The binder covered a patch of a DNA methyltransferase made up of a long loop, an exposed strand and part of a neighbouring helix. All structures and binding outcomes here were computed, and none was measured.

Target sequence: MRVLDLFCGGGGASMGYHQAGFEVVGVDNKIQTRYPFNFVLGDALSVGWRMIMSGRFDFVHASPPCQKYSDLQKRTGKDYPDLIGPVREMLQDSGLPYVIENVDTAPLDGVMLCGSMFDGLRVYRHRLFEPGGWKFEAPQHPKHTALVYTYDKRKHHFGRKLTEDMFVQVTGGGNAPIAEKRKAMGIDWMIHKEINESIPPAYTKYVGEEWKRQI

Starting binder, a 65-residue minibinder and the first lead: MKRARAKIDEDKNQVFIYDLDGKLLEKYRPNTDVSAYIIFNPKSGKVKSVKIYDSNGKLISAYEI

The predicted pose of the binder on its target:
């Protein structure tokens, strides 16, 4: 079975589907030299659509840019592009089962996943997954009890010392060492820029396994 | 399939394809009309092959690096 990963970035979502036993092809309009699977440099709404219509894919994952709905958008008031609507319309027209994935403040109707739902992750990293043509439920959501490692630039001293029990904030502002971000996310191939924009593979391994149970 | 060399400019989001004598064959930047199917070497991240398709999905050119 083959998954098409639209807006694939560094391949966090793709790796999870791969771990669930799928073949994966990624599409992004930015060159992704560290993406670990077959990669297509192209536009998701044109090239991605032509790939969908080829009949070679069984499932579609799309993670359109999130800046429109981010904390940055709220603080700055800048008008970022909104691709969720056009992507949803395309995927509905495809007749394929899909998920659209974005930050938890995005206008998606779906399931919230959290890193605390998965053994071995040390991130909270809430993300919404809107399924189409199928449904699934999230795992049990534990209470958030772990201390979170963050760097606060406004202080003379670095914040708390990073310990193995701490959760890691995986963002540009979080400033955890790349090795700690990689461990916390379950990703061993990405650089800072890529991992800051990624989801843990564990999320899409779960999504892929849930879909396979229903077919 | 033709043997070629590739250069990636990540900052400009461009792929350059050269023949083995160093002559430029193709310069690709993503748009809605043309797509590049790129296979990377999984260990180095360098380009292994490139296939260029037109807006109808027809193969224009294919290179092995």
């Amino acid at each position: 079975m083959r998954v098409l990963d639209l807006f694939c970035g560094g391949g966090g979502a793709s790796m999870g589907y791969h771990q669930a036993g799928f073949e994966v092809v990624g599409v992004d309009n930015k060159i992704q030299t560290r993406y670990p699977f077959n990669f297509v440099l192209g536009d998701a709404l044109s090239v991605g659509w032509r790939m969908i219509m080829s009949g070679r894919f069984d499932f579609v994952h799309a993670s359109p840019p999130c800046q429109k709905y981010s904390d940055l958008q709220k603080r700055t008031g800048k008008d970022y592009p909104d691709l969720i609507g056009p992507v949803r319309e395309m995927l509905q027209d495809s007749g394929l089962p899909y998920v659209i994935e974005n930050v938890d403040t995005a206008p998606l109707d779906g399931v919230m996943l959290c890193g605390s739902m998965f053994d071995g992750l040390r991130v909270y990293r809430h993300r919404l997954f809107e399924p189409g043509g199928w449904k699934f439920e999230a795992p049990q959501h534990p209470k958030h009890t772990a201390l979170v490692y963050t760097y606060d630039k406004r202080k003379h001293h670095f914040g708390r010392k990073l310990t193995e029990d701490m959760f890691v904030q995986v963002t540009g502002g979080g400033n955890a060492p790349i090795a700690e971000k990689r461990k916390a996310m379950g990703i061993d191939w990405m650089i800072h820029k890529e991992i800051n924009e990624s989801i843990p593979p564990a999320y899409t391994k779960y999504v892929g396994e849930e879909w396979k149970r229903q077919i | 399939m033709k043997r070629a060399r590739a250069k990636i400019d990540e900052d400009k989001n461009q792929v350059f394809i050269y023949d083995l004598d160093g002559k430029l064959l193709e310069k690709y930047r993503p748009n809605t009309d043309v797509s590049a199917y790129i296979i990377f070497n999984p260990k180095s991240g360098k380009v292994k092959s490139v296939k260029i398709y037109d807006s109808n999905g027809k193969l224009i050119s294919a290179y092995e690096i």

Swapped residues below belong to the binder, and the residues they touched belong to the target.

## Design 1

Asparagine went in place of Phe40, which had packed on target Gln32, Thr33 and Phe39, and tyrosine in place of Ser55, whose backbone hydrogen-bonded to Arg50. The pair appeared to impair predicted binding. Tyr55 kept the backbone bond, but Asn40 only grazed the target, so losing the ring's packing probably mattered.

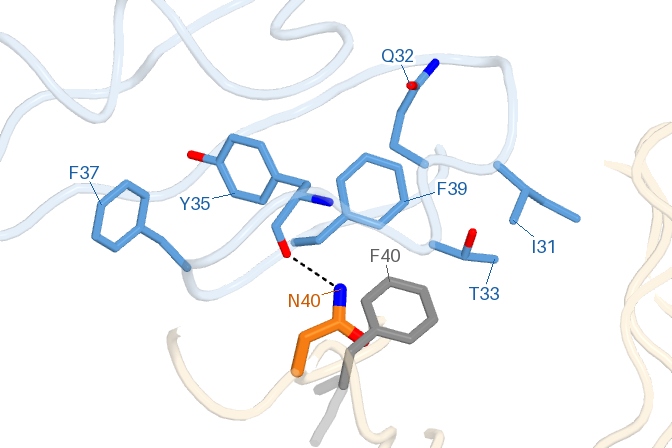
Asparagine in place of Phe40 near target Gln32, Thr33 and Phe39, with the old side chain gray, the new one orange and target residues blue. Here and below, any dashes link polar atoms that lie close in one sampled model; the description keeps to bonds found in a majority of the models.

## Design 2

Glutamate in place of Asp33, which had brushed target Arg50, came with tyrosine in place of the loop-packing Phe40. Against the current lead, the computed outcome was negative for binding. No reliable pose emerged, leaving the cause unclear.

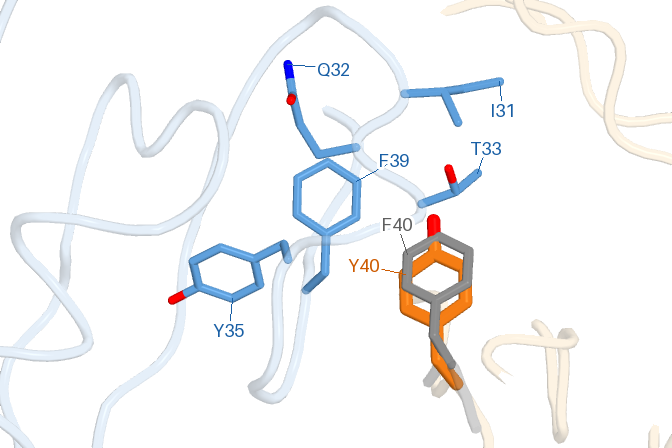
Tyrosine in place of Phe40, near target Gln32, Thr33 and Phe39.

## Design 3

This design had glutamine in place of Ser35, which had rested on target Val47, isoleucine in place of Phe40, and arginine in place of Gly45, which had hardly reached Thr33. The changes decreased predicted affinity. Gln35 bonded to Ser46 and Arg45 reached Arg34 and Tyr35, but Ile40 retained only Phe39, and binder Glu10 lost its salt bridge to Arg34. Isoleucine may have covered too little of the loop.

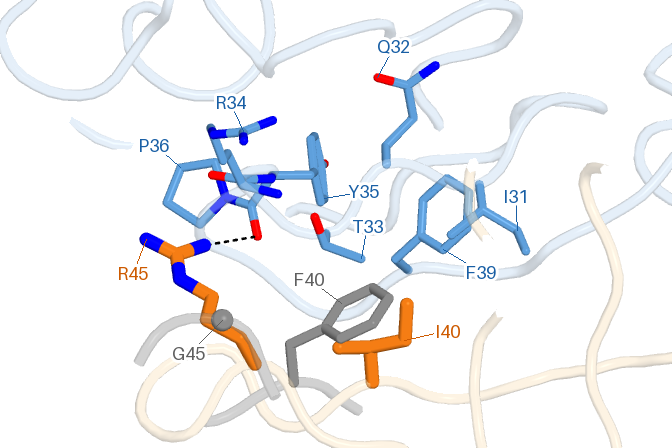
Isoleucine in place of Phe40 and arginine in place of Gly45, near target Thr33, Arg34, Tyr35 and Phe39.

## Design 4

Valine went in place of Asn13, which had hydrogen-bonded to the backbone of target Asn29 and Ile31, and glutamine in place of Ser55, beside Arg50. Put simply, the binder was predicted to stick less tightly. Gln55 kept the backbone bond to Arg50. Val13 packed on Lys30 and Ile31, but its side chain cannot hydrogen-bond, a likely cost.

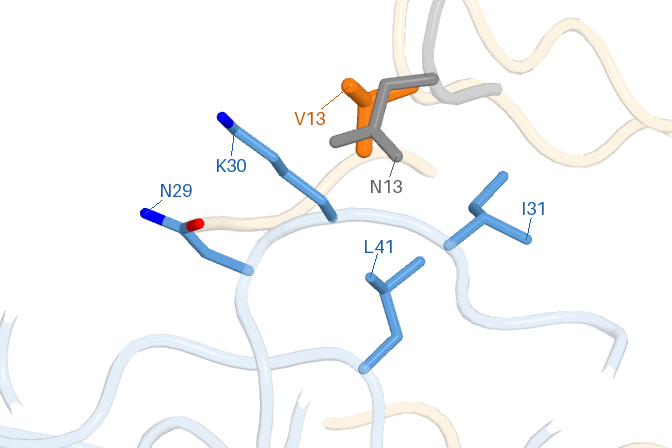
Valine in place of Asn13, near target Asn29, Lys30 and Ile31.

## Design 5

Lysine went in place of Glu10, which had bonded to target Thr33 and formed a salt bridge with Arg34, and arginine in place of Ile39, which had skimmed Asn38. The swaps appeared to improve modelled binding, and both entered the current lead.

Arg39 packed on Phe37 and Asn38, binder Tyr37 gained Val25, and binder Pro42 gained Arg34 and Pro36. This wider coverage may have outweighed placing Lys10 near the like-charged Arg34 and losing binder Ala36's backbone bond to Leu41. Neither swap was tested alone.

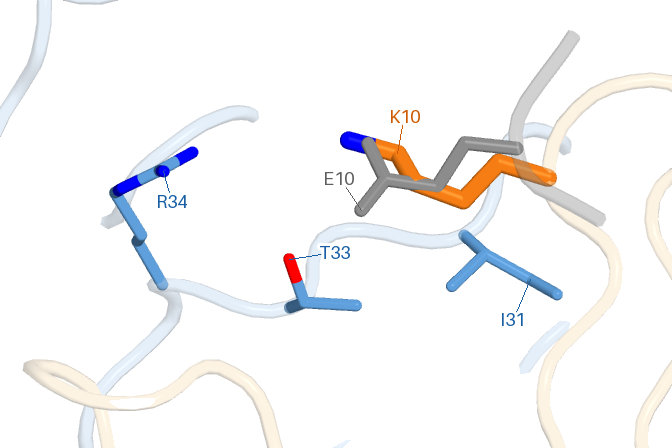
Lysine in place of Glu10, near target Thr33 and Arg34.

## Design 6

Valine in place of Asn13, still bonded to the target loop's backbone, came with isoleucine in place of Ala36, which had only grazed the target strand. The computed outcome was strongly negative relative to the current lead. Val13 merely packed on Leu41, and Ile36 gained nothing. The missing hydrogen bonds were again a plausible cause.

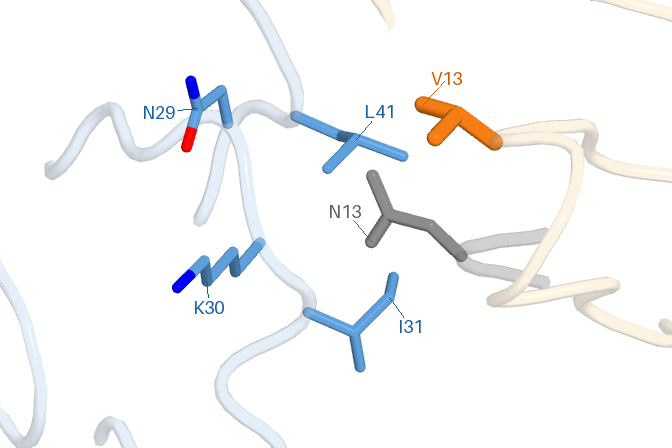
Valine in place of Asn13, near target Asn29, Ile31 and Leu41.

## Design 7

Leucine went in place of Lys10, near target Arg34, and phenylalanine in place of Tyr37, which had packed on Val25, Asn38, Val40 and Met51. Predicted affinity was essentially unaltered, and the current lead stayed. Leu10 touched Ile31, and Phe37 kept the tyrosine's packing, suggesting that the ring mattered more than its hydroxyl.

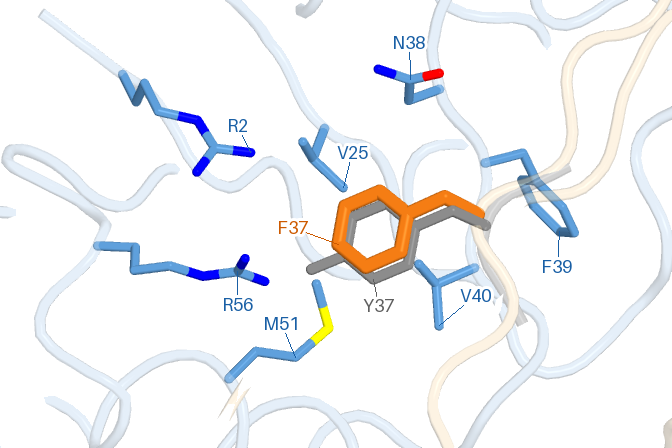
Phenylalanine in place of Tyr37, near target Val25, Asn38, Val40 and Met51.

## Design 8

Proline went in place of Lys10, leucine in place of Ala36, and alanine in place of Ser55. The old residues had sat near target Arg34, the strand and Arg50, respectively. The binder was expected to hold less tightly. Leu36 and Ala55 made backbone bonds to Leu41 and Arg50, but Pro10 had no lasting contact. Binder Tyr37 left Val25 and binder Pro42 left Arg34, losses that perhaps outweighed the new bonds.

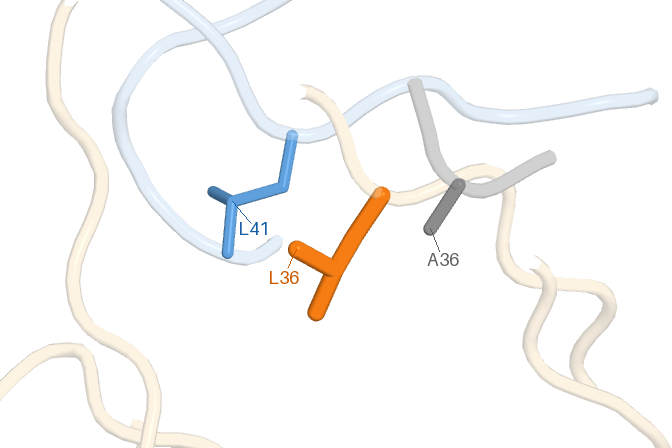
Leucine in place of Ala36, beside target Leu41.

## Design 9

Serine went in place of Asn13, the partner of target Asn29 and Ile31, and glycine in place of Asp33, at the edge of Arg50. The pair appeared to impair predicted binding severely. Gly33 made backbone bonds to Ser46 and Arg50, while Ser13 bonded only to Asn29, probably being too short to bridge both partners. Packing on target Val25, Phe37 and Arg34 also fell away.

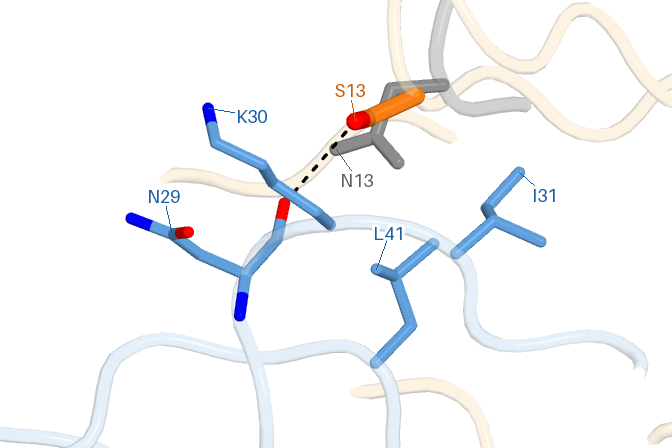
Serine in place of Asn13, near target Asn29 and Ile31.

## Design 10

Lysine went in place of Tyr37, which had spanned target Val25, Asn38, Val40 and Met51, and tryptophan in place of Arg39, which had lain on Phe37 and Asn38. The computed result fell far below the current lead. Lys37 retained only Val40 and approached the positive Arg56, while Trp39 retained only Asn38. Lost packing and repulsion probably both contributed.

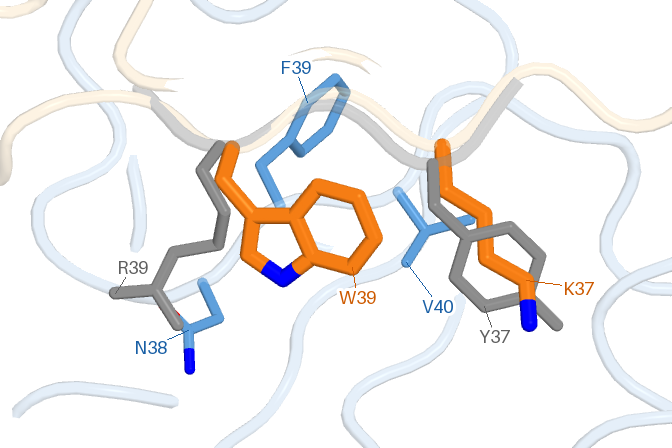
Lysine in place of Tyr37 and tryptophan in place of Arg39, with the old binder overlaid on the new pose, near target Asn38, Phe39 and Val40.

## Design 11

Valine went in place of Asn31, which had brushed target Val47, and glutamine in place of Ile38, whose backbone paired with Phe39. Predicted affinity decreased sharply, and the binder found no dependable pose. Glutamine can make the same backbone bond, so the contacts alone did not explain this.

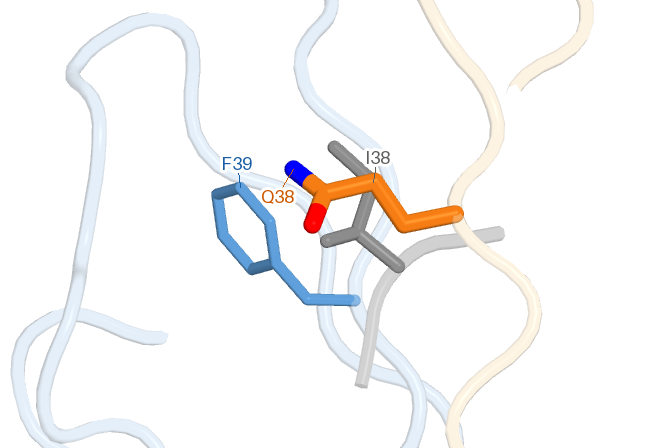
Glutamine in place of Ile38, beside target Phe39.

## Design 12

Alanine in place of Tyr28, which in the starting binder had packed on and bonded to target Leu41, came with serine in place of the strand-pairing Ile38. The binder was predicted to stick far less tightly, and its placement was uncertain. Removing two bulky side chains may have unsettled the sheet facing the target.

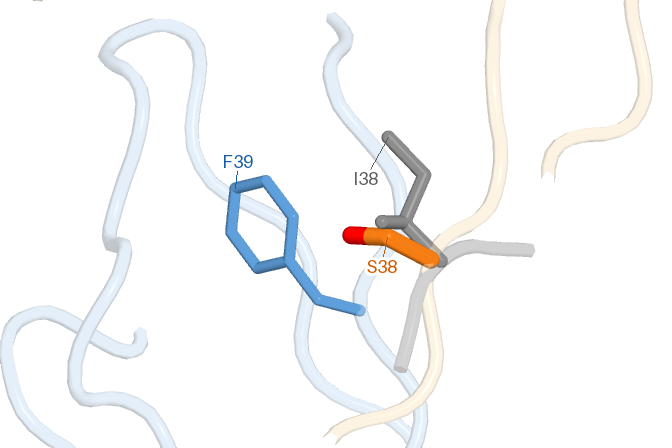
Serine in place of Ile38, beside target Phe39.

## Design 13

Glutamate went in place of Asn31, barely in reach of target Val47, and isoleucine in place of Pro42, which had packed on Arg34 and Pro36. The swaps appeared to impair modelled binding greatly. Without a trustworthy pose, the contacts could not say why.

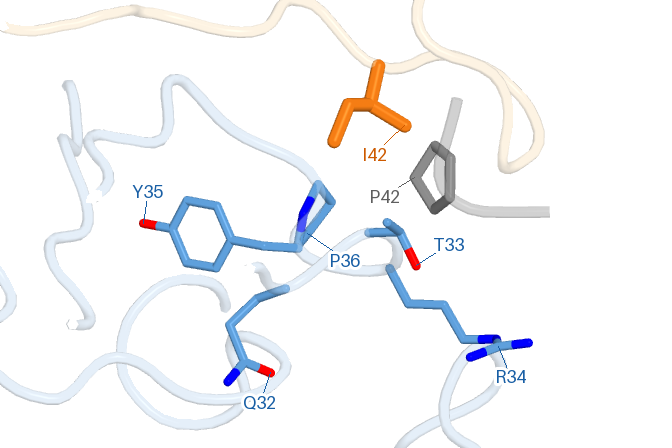
Isoleucine in place of Pro42, overlaid on the earlier pose, near target Arg34 and Pro36.

## Design 14

Isoleucine went in place of Ser35, which had hydrogen-bonded to target Arg50, and again in place of Pro42, on Arg34 and Pro36. The computed outcome was positive for binding, and the current lead took both swaps.

Ile35 packed on Val40 and Met51, plausibly a good nonpolar match, while Ile42 kept Pro36. Since Ile42 was tolerated here, Glu31 became the likelier cause of the previous design's drop.

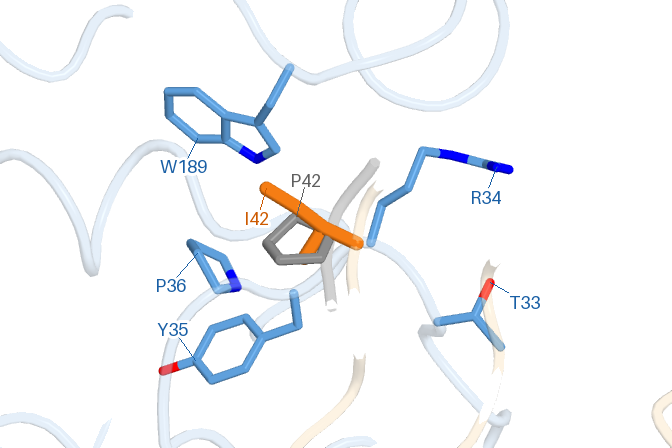
Isoleucine in place of Pro42, near target Arg34 and Pro36.

## Design 15

Asparagine went in place of Asp9, which had skimmed target Ile31, and methionine in place of Ile35, on Val40 and Met51. The changes lowered predicted affinity. Asn9 stayed peripheral, and Met35 lay along the helix at Val47, Arg50 and Met51. Its flexible chain may have fitted less snugly than branched isoleucine.

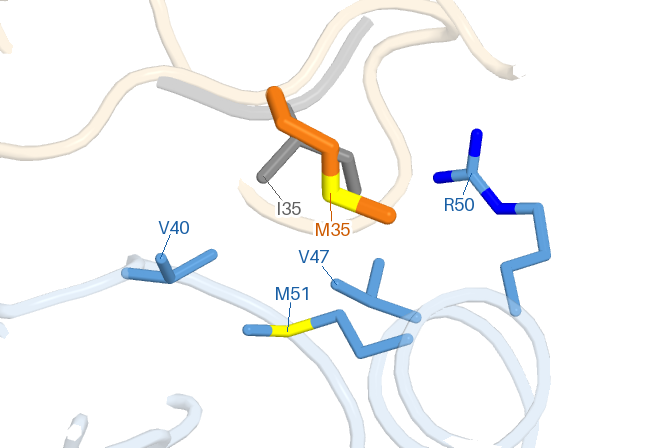
Methionine in place of Ile35, near target Val40, Val47, Arg50 and Met51.

## Design 16

Valine went in place of Ile8, which had packed on target Ile31, threonine in place of Arg29, which had grazed Leu41, and phenylalanine in place of Ser55, by then without a stable contact. The binder was predicted to stick more tightly, and all three swaps were kept.

Val8 and Thr29 touched what their predecessors had. Phe55 packed on Arg50, and binder Pro30 gained a backbone bond to Asp43, although Ile35 left Val40. An aromatic ring can lie well against arginine, but the gain belonged to the swaps together.

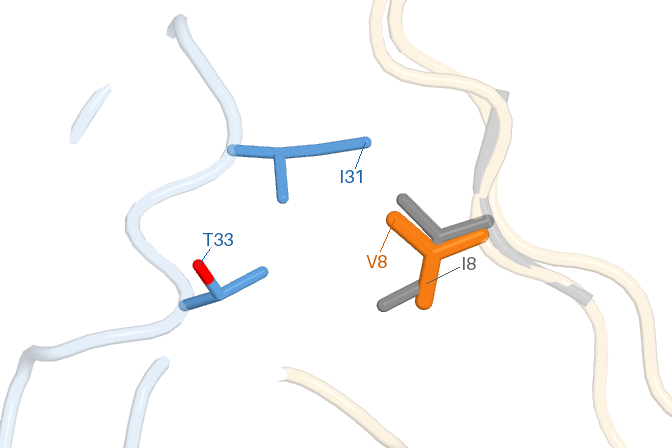
Valine in place of Ile8, near target Ile31 and Thr33.

## What the predictions favored

Design 16 was the best overall, with a confidently modelled interface and far better predicted binding than the start. It carried Val8, Lys10, Thr29, Ile35, Arg39, Ile42 and Phe55.

Final sequence: MKRARAKVDKDKNQVFIYDLDGKLLEKYTPNTDVIAYIRFNIKSGKVKSVKIYDFNGKLISAYEI

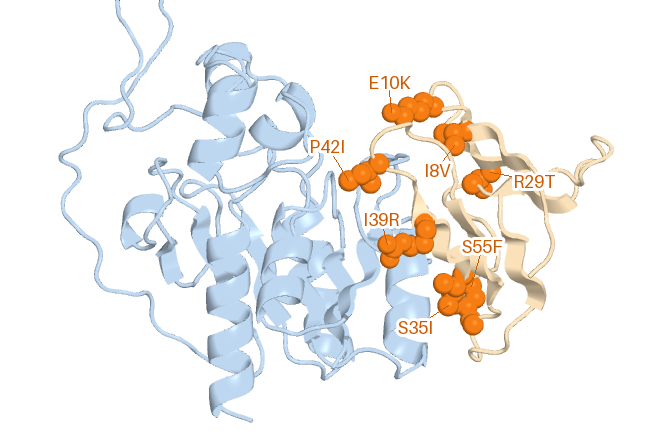
The final complex, with the target pale blue, the binder pale orange and side chains that differ from the start as orange spheres.

Although swaps always came in groups, patterns emerged. Along the target loop, the predictions favored binder Asn13 bonding to the backbone of Asn29 and Ile31, nonpolar residues at binder positions 8 and 15 against Ile31, and binder Phe40 across Gln32, Thr33 and Phe39. A salt bridge to target Arg34 was dispensable.

Along the target strand, they favored binder Ile38 pairing with Phe39, an aromatic ring at binder position 37 over Val25 and Val40, and binder Arg39 across Phe37 and Asn38. At the helix, the best design set Ile35 on target Met51, with Phe55 and Asp33 meeting target Arg50.

The predictions argued against valine or serine at binder position 13, polar residues at 38, lysine at 37 and replacing Phe40, even with tyrosine. Both designs that altered binder Asn31 also lost a reliable pose, so its slight contact was no assurance that it could be changed safely.